Single substitutions in a minibinder against a PA4642 family protein

The target was a PA4642 family protein with this sequence: MALSQPATFNEEWSDERVFAYLNQLPPSGVNADFHVLYHAFKHMRPTDYERLLTQFIADGRDINAKDPEGQRIHDVIAKFPRQSAPFLEVLAKFA

Its binding site spanned helices and loops and was rich in aromatic and basic side chains.

The starting design was a helical minibinder of 83 residues: SKFLKKLKSMEGLKELVREKVKEVLKVEPDPEKVLEAARPYIMKLIELARKIGGKPTEQDLYELEGVAMDLIDEAKAARKAAQ

Predicted starting complex, target first:
Amino acid sequence: MALSQPATFNEEWSDERVFAYLNQLPPSGVNADFHVLYHAFKHMRPTDYERLLTQFIADGRDINAKDPEGQRIHDVIAKFPRQSAPFLEVLAKFA
Amino acid sequence: SKFLKKLKSMEGLKELVREKVKEVLKVEPDPEKVLEAARPYIMKLIELARKIGGKPTEQDLYELEGVAMDLIDEAKAARKAAQ
């Protein structure tokens, strides 16, 4: 019998899974474009996030959308220093 | 065992992280500190997954922290609504 299967990790997301985030409805009082950017940031890898952002821009959405405190996604991500660098690099491609 | 089965998939690891973050939220009044308090457990889960033959990456660690952030965001909103 071959070795047991390793645990399932490092899965690249399908386009359907990534682009489903574009349809997320925001919570009350939150800009819809900002919500998509933040919710995806919490759950996607930087490479999946880049695919999302490519479609996000193609759909005419606002990458500079602000949260209720007036912060863009860039400002919010910067508060997570261990996670932030690869995401900020991706965002810079669309600045 | 159910714990070992959870170590074999991202969905299982996410469930374990949710349980831990809920525990930390009970004793850490500052939600901004909850992720840092939960991080040693998240790192231990990654180590245990590796010991059973998994190959979790740094990006998988990030996904687990994303689950923690969801619960922290929910707790912050619930505490603000209760004021």

All structures and effects on binding were computed, and none was measured. In the starting model, binder helix 4 lay against target Y38, K42, H43, R45, F80 and Q83, while binder M10, L13, A49, P56 and D60 gathered around F9 in a target loop. Each mutant carried one substitution relative to the parent, meaning the best design at that point.

1. D to E at position 60, in binder helix 4, left predicted affinity about the same. Both side chains packed against target F9 and hydrogen-bonded to the N10 backbone. The longer glutamate added packing with target N10 but gave up a salt bridge to R45, and these changes may have offset each other. D60 was retained.

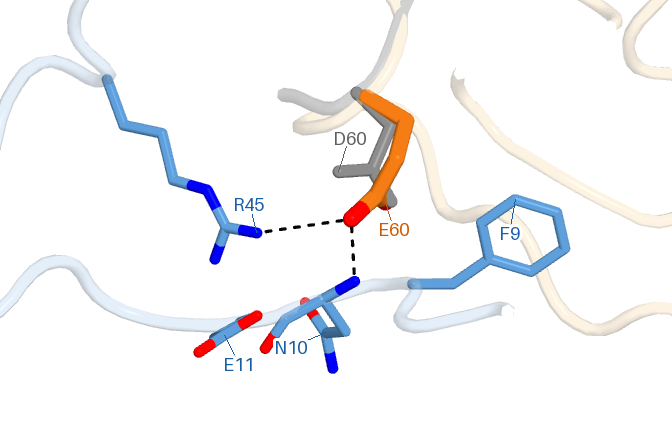
D to E at position 60, with the old side chain in gray, the new one in orange, and target F9, N10, E11 and R45 in blue. Here and below, any dashes link polar atoms that lie close in one sampled model; the text follows the consensus of the predictions, so the two can differ.

2. V to S at position 67, in helix 4, performed on a par with the parent in silico and was not kept. Valine and serine both only grazed target H43, which suggested that polarity here had little bearing on the interface.

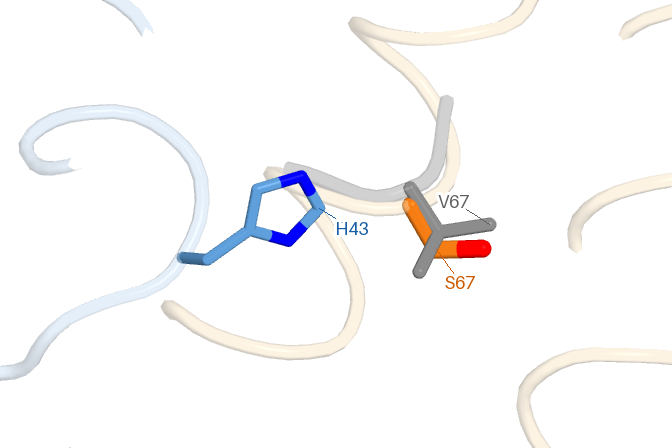
V to S at position 67, with target H43.

3. With M to R at position 10, in helix 2, predicted affinity fell. Arginine preserved methionine's packing against target F9 and added a hydrogen bond to its backbone, but the binder shifted, and its L13 and A49 lost contact with F9. The charge probably disturbed the nonpolar cluster around that ring.

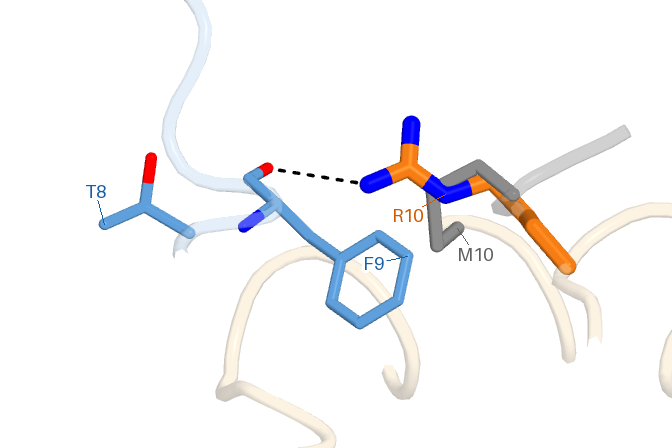
M to R at position 10, with target T8 and F9.

4. P to V at position 56, in the loop before helix 4, underperformed in silico. Proline had rested against target F9, whereas valine found no stable contact, and binder D60 lost its hydrogen bond to the target N10 backbone. The rigid proline ring may have both supplied packing and shaped the loop.

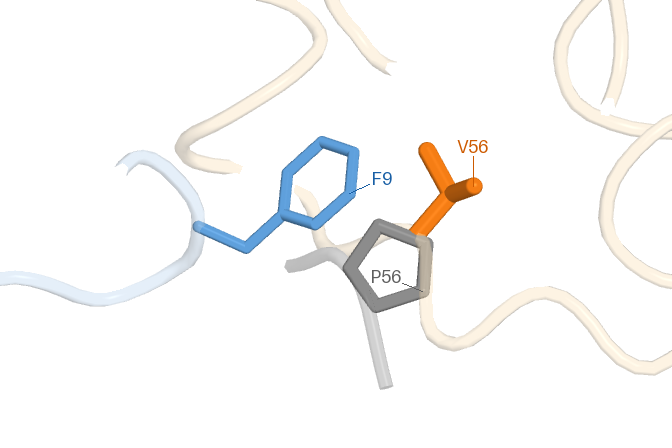
P to V at position 56, with target F9.

5. The mutant with M to E at position 69, in helix 4, was predicted to bind far more weakly. Methionine had packed against target K42 and F80. The mutant could not be placed reliably, so its contacts were unknown, but burying a carboxylate beside F80 would plausibly be costly even with a lysine nearby.

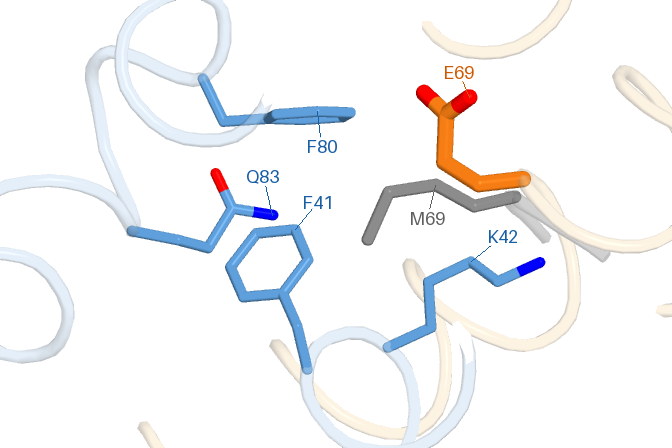
M to E at position 69, with target F41, K42, F80 and Q83.

6. K to W at position 8, in helix 1, made little difference to predicted affinity. The binder backbone here hydrogen-bonded to target T8 with either side chain. Tryptophan also lay against target Q5, apparently without net benefit, and K8 stayed.

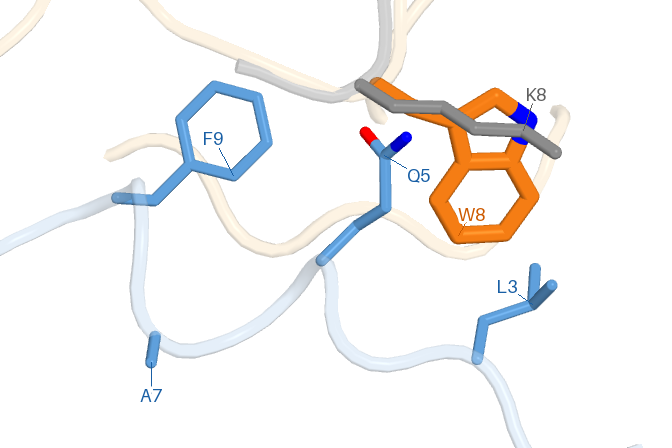
K to W at position 8, with target L3, Q5, A7 and F9.

7. E to R at position 65, in helix 4, outperformed the parent in silico and was carried forward. Glutamate had hydrogen-bonded to target Q83, while arginine packed against Q83 and bonded to the backbone of target F41 and K42. Arginine can donate hydrogen bonds to backbone carbonyls, as a carboxylate cannot, which likely explained the gain. The binder also shifted, and its E36 formed a salt bridge with target R82.

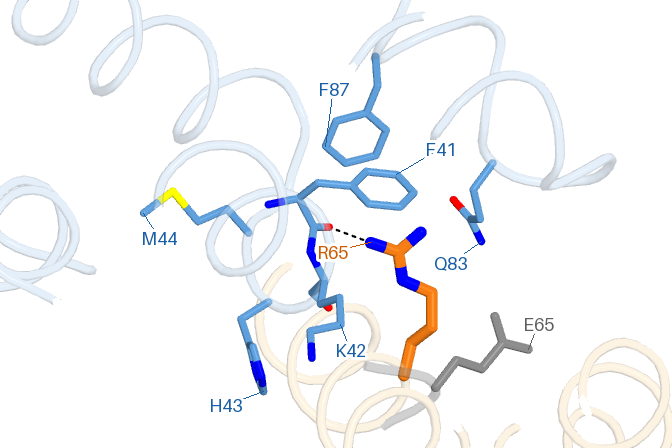
E to R at position 65, with target F41, K42, Q83 and F87.

8. After M to Y at position 10, predicted affinity fell sharply. Methionine only brushed target T8 and F9 in the new parent, and the mutant gave no trustworthy model of the complex. Such light contacts did not explain the loss, although a bulky, rigid ring may have fitted poorly.

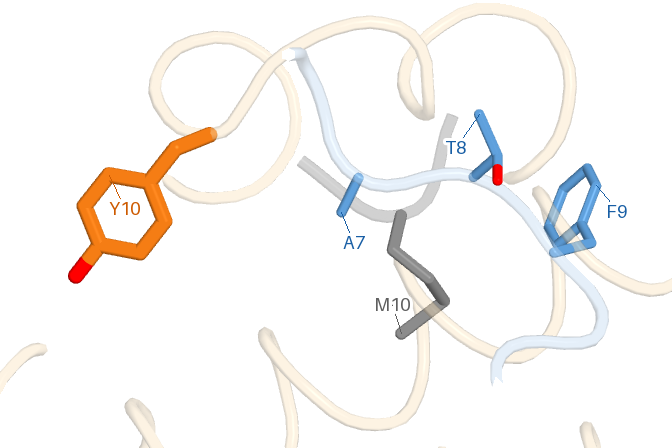
M to Y at position 10, overlaid on the parent's pose, with target A7, T8 and F9.

9. With D to N at position 60, predicted affinity rose, and this mutant became the parent. Since the shift in pose, aspartate had made only glancing contact with target F9 and N10. Asparagine packed against F9, and hydrogen bonds appeared from binder E63 to target W13 and from binder R65 to target Q83. A neutral amide may have sat more easily than an acid beside the aromatic ring.

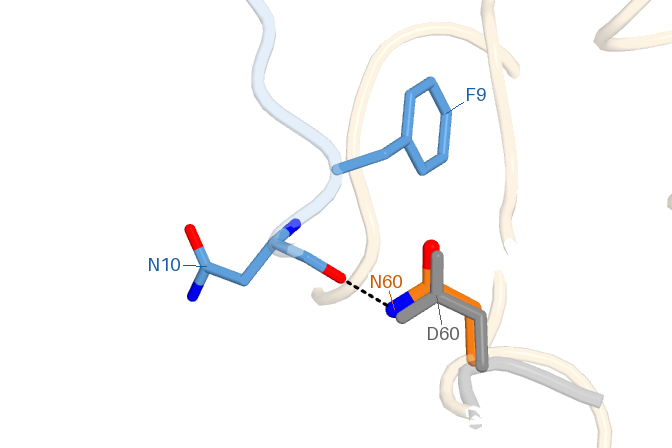
D to N at position 60, with target F9 and N10.

10. M to L at position 10 roughly matched the parent in silico and was not adopted. Leucine packed against target F9 as methionine did, although binder E63 lost its hydrogen bond to target W13. Taken with the arginine and tyrosine mutants, this suggested a preference for a medium-sized nonpolar side chain.

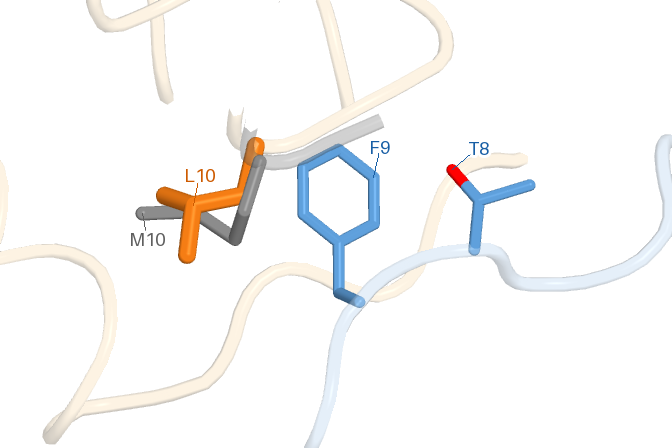
M to L at position 10, with target T8 and F9.

11. R to K at position 39, in helix 3, left predicted affinity essentially unchanged, so R39 remained. Arginine had packed against target R82 despite their shared positive charge, whereas lysine merely skimmed target Q83. Lost packing and relieved repulsion may have cancelled out.

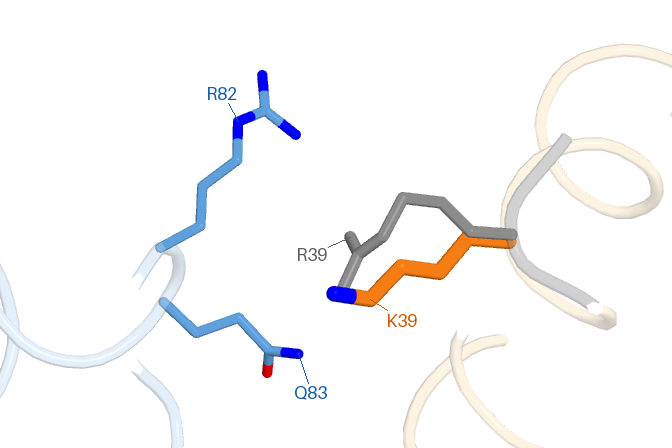
R to K at position 39, with target R82 and Q83.

12. L to K at position 13, in helix 2, underperformed by a wide margin in silico. Leucine had packed against target F9, but lysine made no lasting contact. The binder moved, separating its M10 from F9 and breaking the salt bridge between its E36 and target R82. A positive charge again appeared to disrupt the nonpolar cluster.

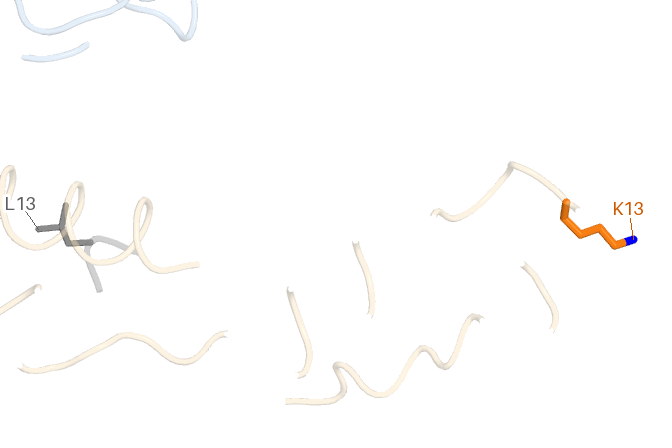
L to K at position 13, with the parent overlaid on the mutant's pose and no target residue near enough to draw.

13. The mutant with L to V at position 13 was predicted to bind about as tightly as the parent, which was kept. Valine still reached target F9, implying that nonpolar character mattered more here than exact size.

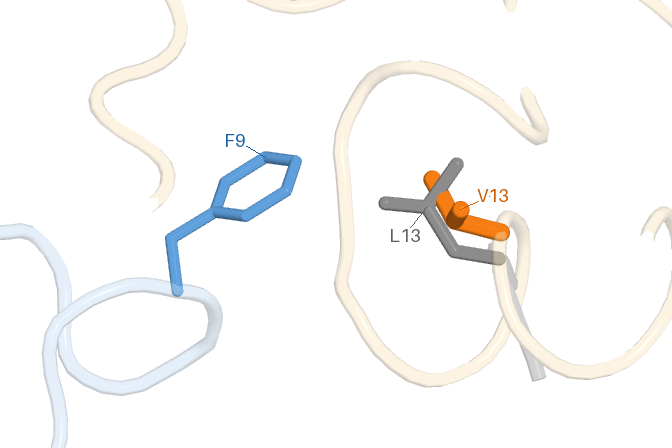
L to V at position 13, with target F9.

14. With G to M at position 66, in helix 4, predicted affinity fell steeply. The glycine backbone had hydrogen-bonded directly to that of target K42. No dependable pose emerged for the mutant, probably because such a close approach left no room for a large side chain.

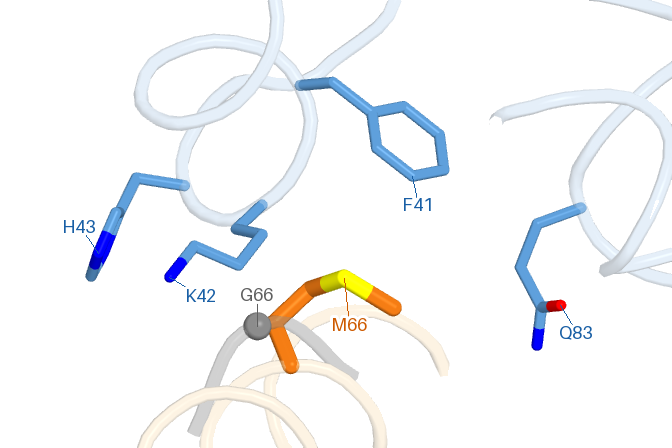
G to M at position 66, with target F41, K42, H43 and Q83.

15. E to D at position 58, in helix 4, had no clear effect on predicted affinity and was set aside. Aspartate formed a salt bridge with target R45, which glutamate had scarcely contacted. Binder R39 meanwhile lost its packing against target R82, possibly offsetting the new ion pair.

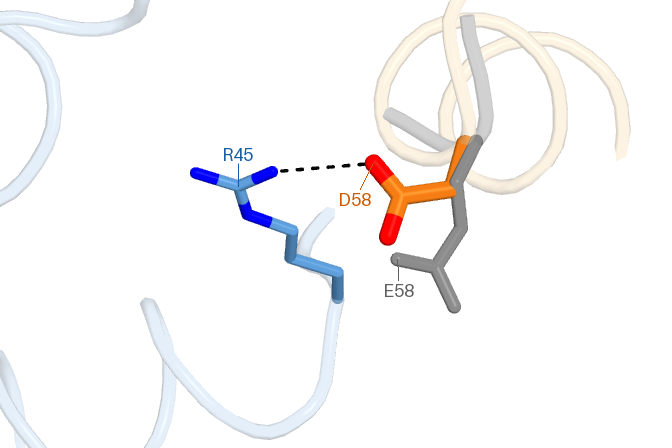
E to D at position 58, with target R45.

16. The mutant with M to R at position 69 was predicted to bind more weakly. Arginine kept the packing against target K42 and F80 but not F41, and binder R65 lost its hydrogen bond to the K42 backbone. New bonds from binder Q59 to the backbone of target H43 and R45 evidently did not compensate. Since both charges had fared poorly, this aromatic patch seemed to favor a nonpolar partner.

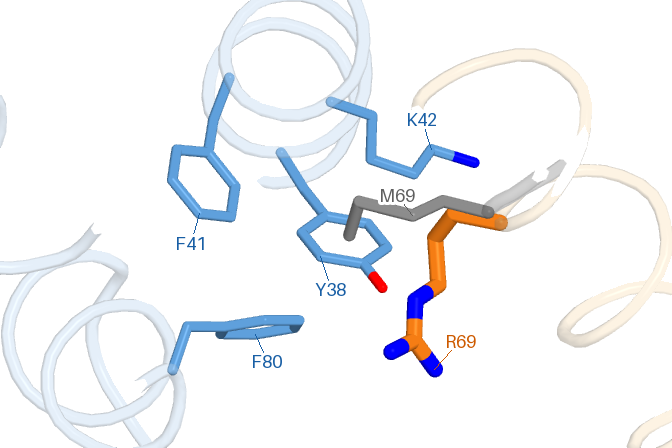
M to R at position 69, with target Y38, F41, K42 and F80.

17. Q to A at position 59, in helix 4, outperformed the parent in silico and was kept. Glutamine had hydrogen-bonded to target W13 and D48 and packed against W13 and R45, whereas alanine retained only the R45 packing. Binder R65 gained packing against target F41, and the binder K8 backbone bonded to target T8. The local contacts did not explain the improvement, though a smaller side chain may have let the helix settle better.

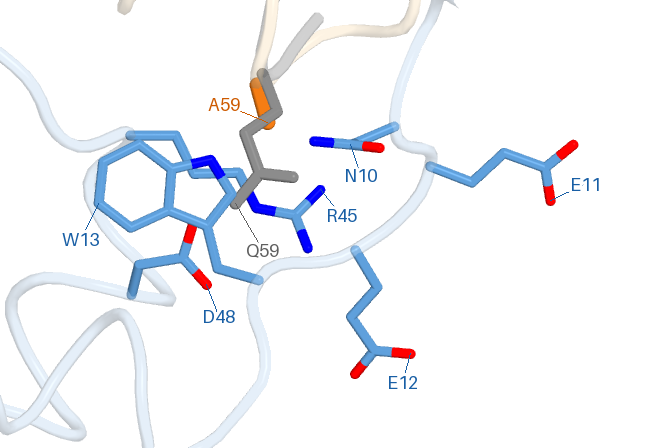
Q to A at position 59, with target W13, R45 and D48.

The best design combined E to R at position 65, D to N at position 60 and Q to A at position 59. Its interface was modelled with confidence, and it was predicted to bind far more tightly than the starting design.

Its sequence was: SKFLKKLKSMEGLKELVREKVKEVLKVEPDPEKVLEAARPYIMKLIELARKIGGKPTEANLYELRGVAMDLIDEAKAARKAAQ

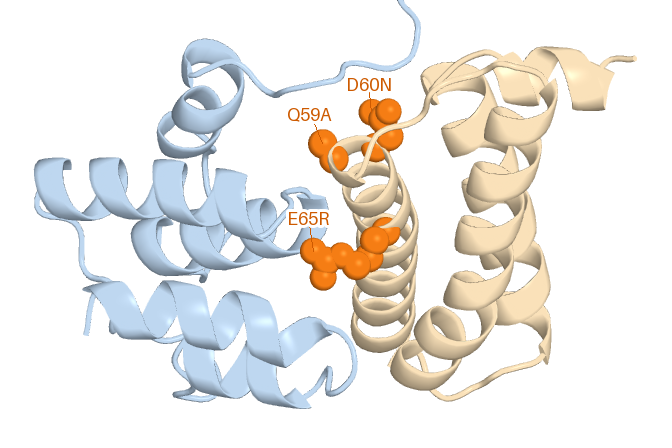
The final complex, with the target in pale blue, the binder in pale orange and the side chains that differ from the start as orange spheres.

Overall, the predictions favored a close fit of binder helix 4 against target F41 and K42, with arginine at position 65 to bond to the target backbone, glycine at 66 to leave room, and nonpolar methionine at 69 to cover target F41 and F80. They also favored small alanine at 59 and neutral asparagine at 60. Binder E36, E58, E63, D70 and D73 formed salt bridges with basic target residues in the final model, although the need for those charges went untested.

Around target F9, the predictions favored methionine or leucine at binder position 10, leucine or valine at 13, and proline at 56. They argued against arginine or tyrosine at 10, lysine at 13, valine at 56, a large side chain at 66 and a charge of either sign at 69.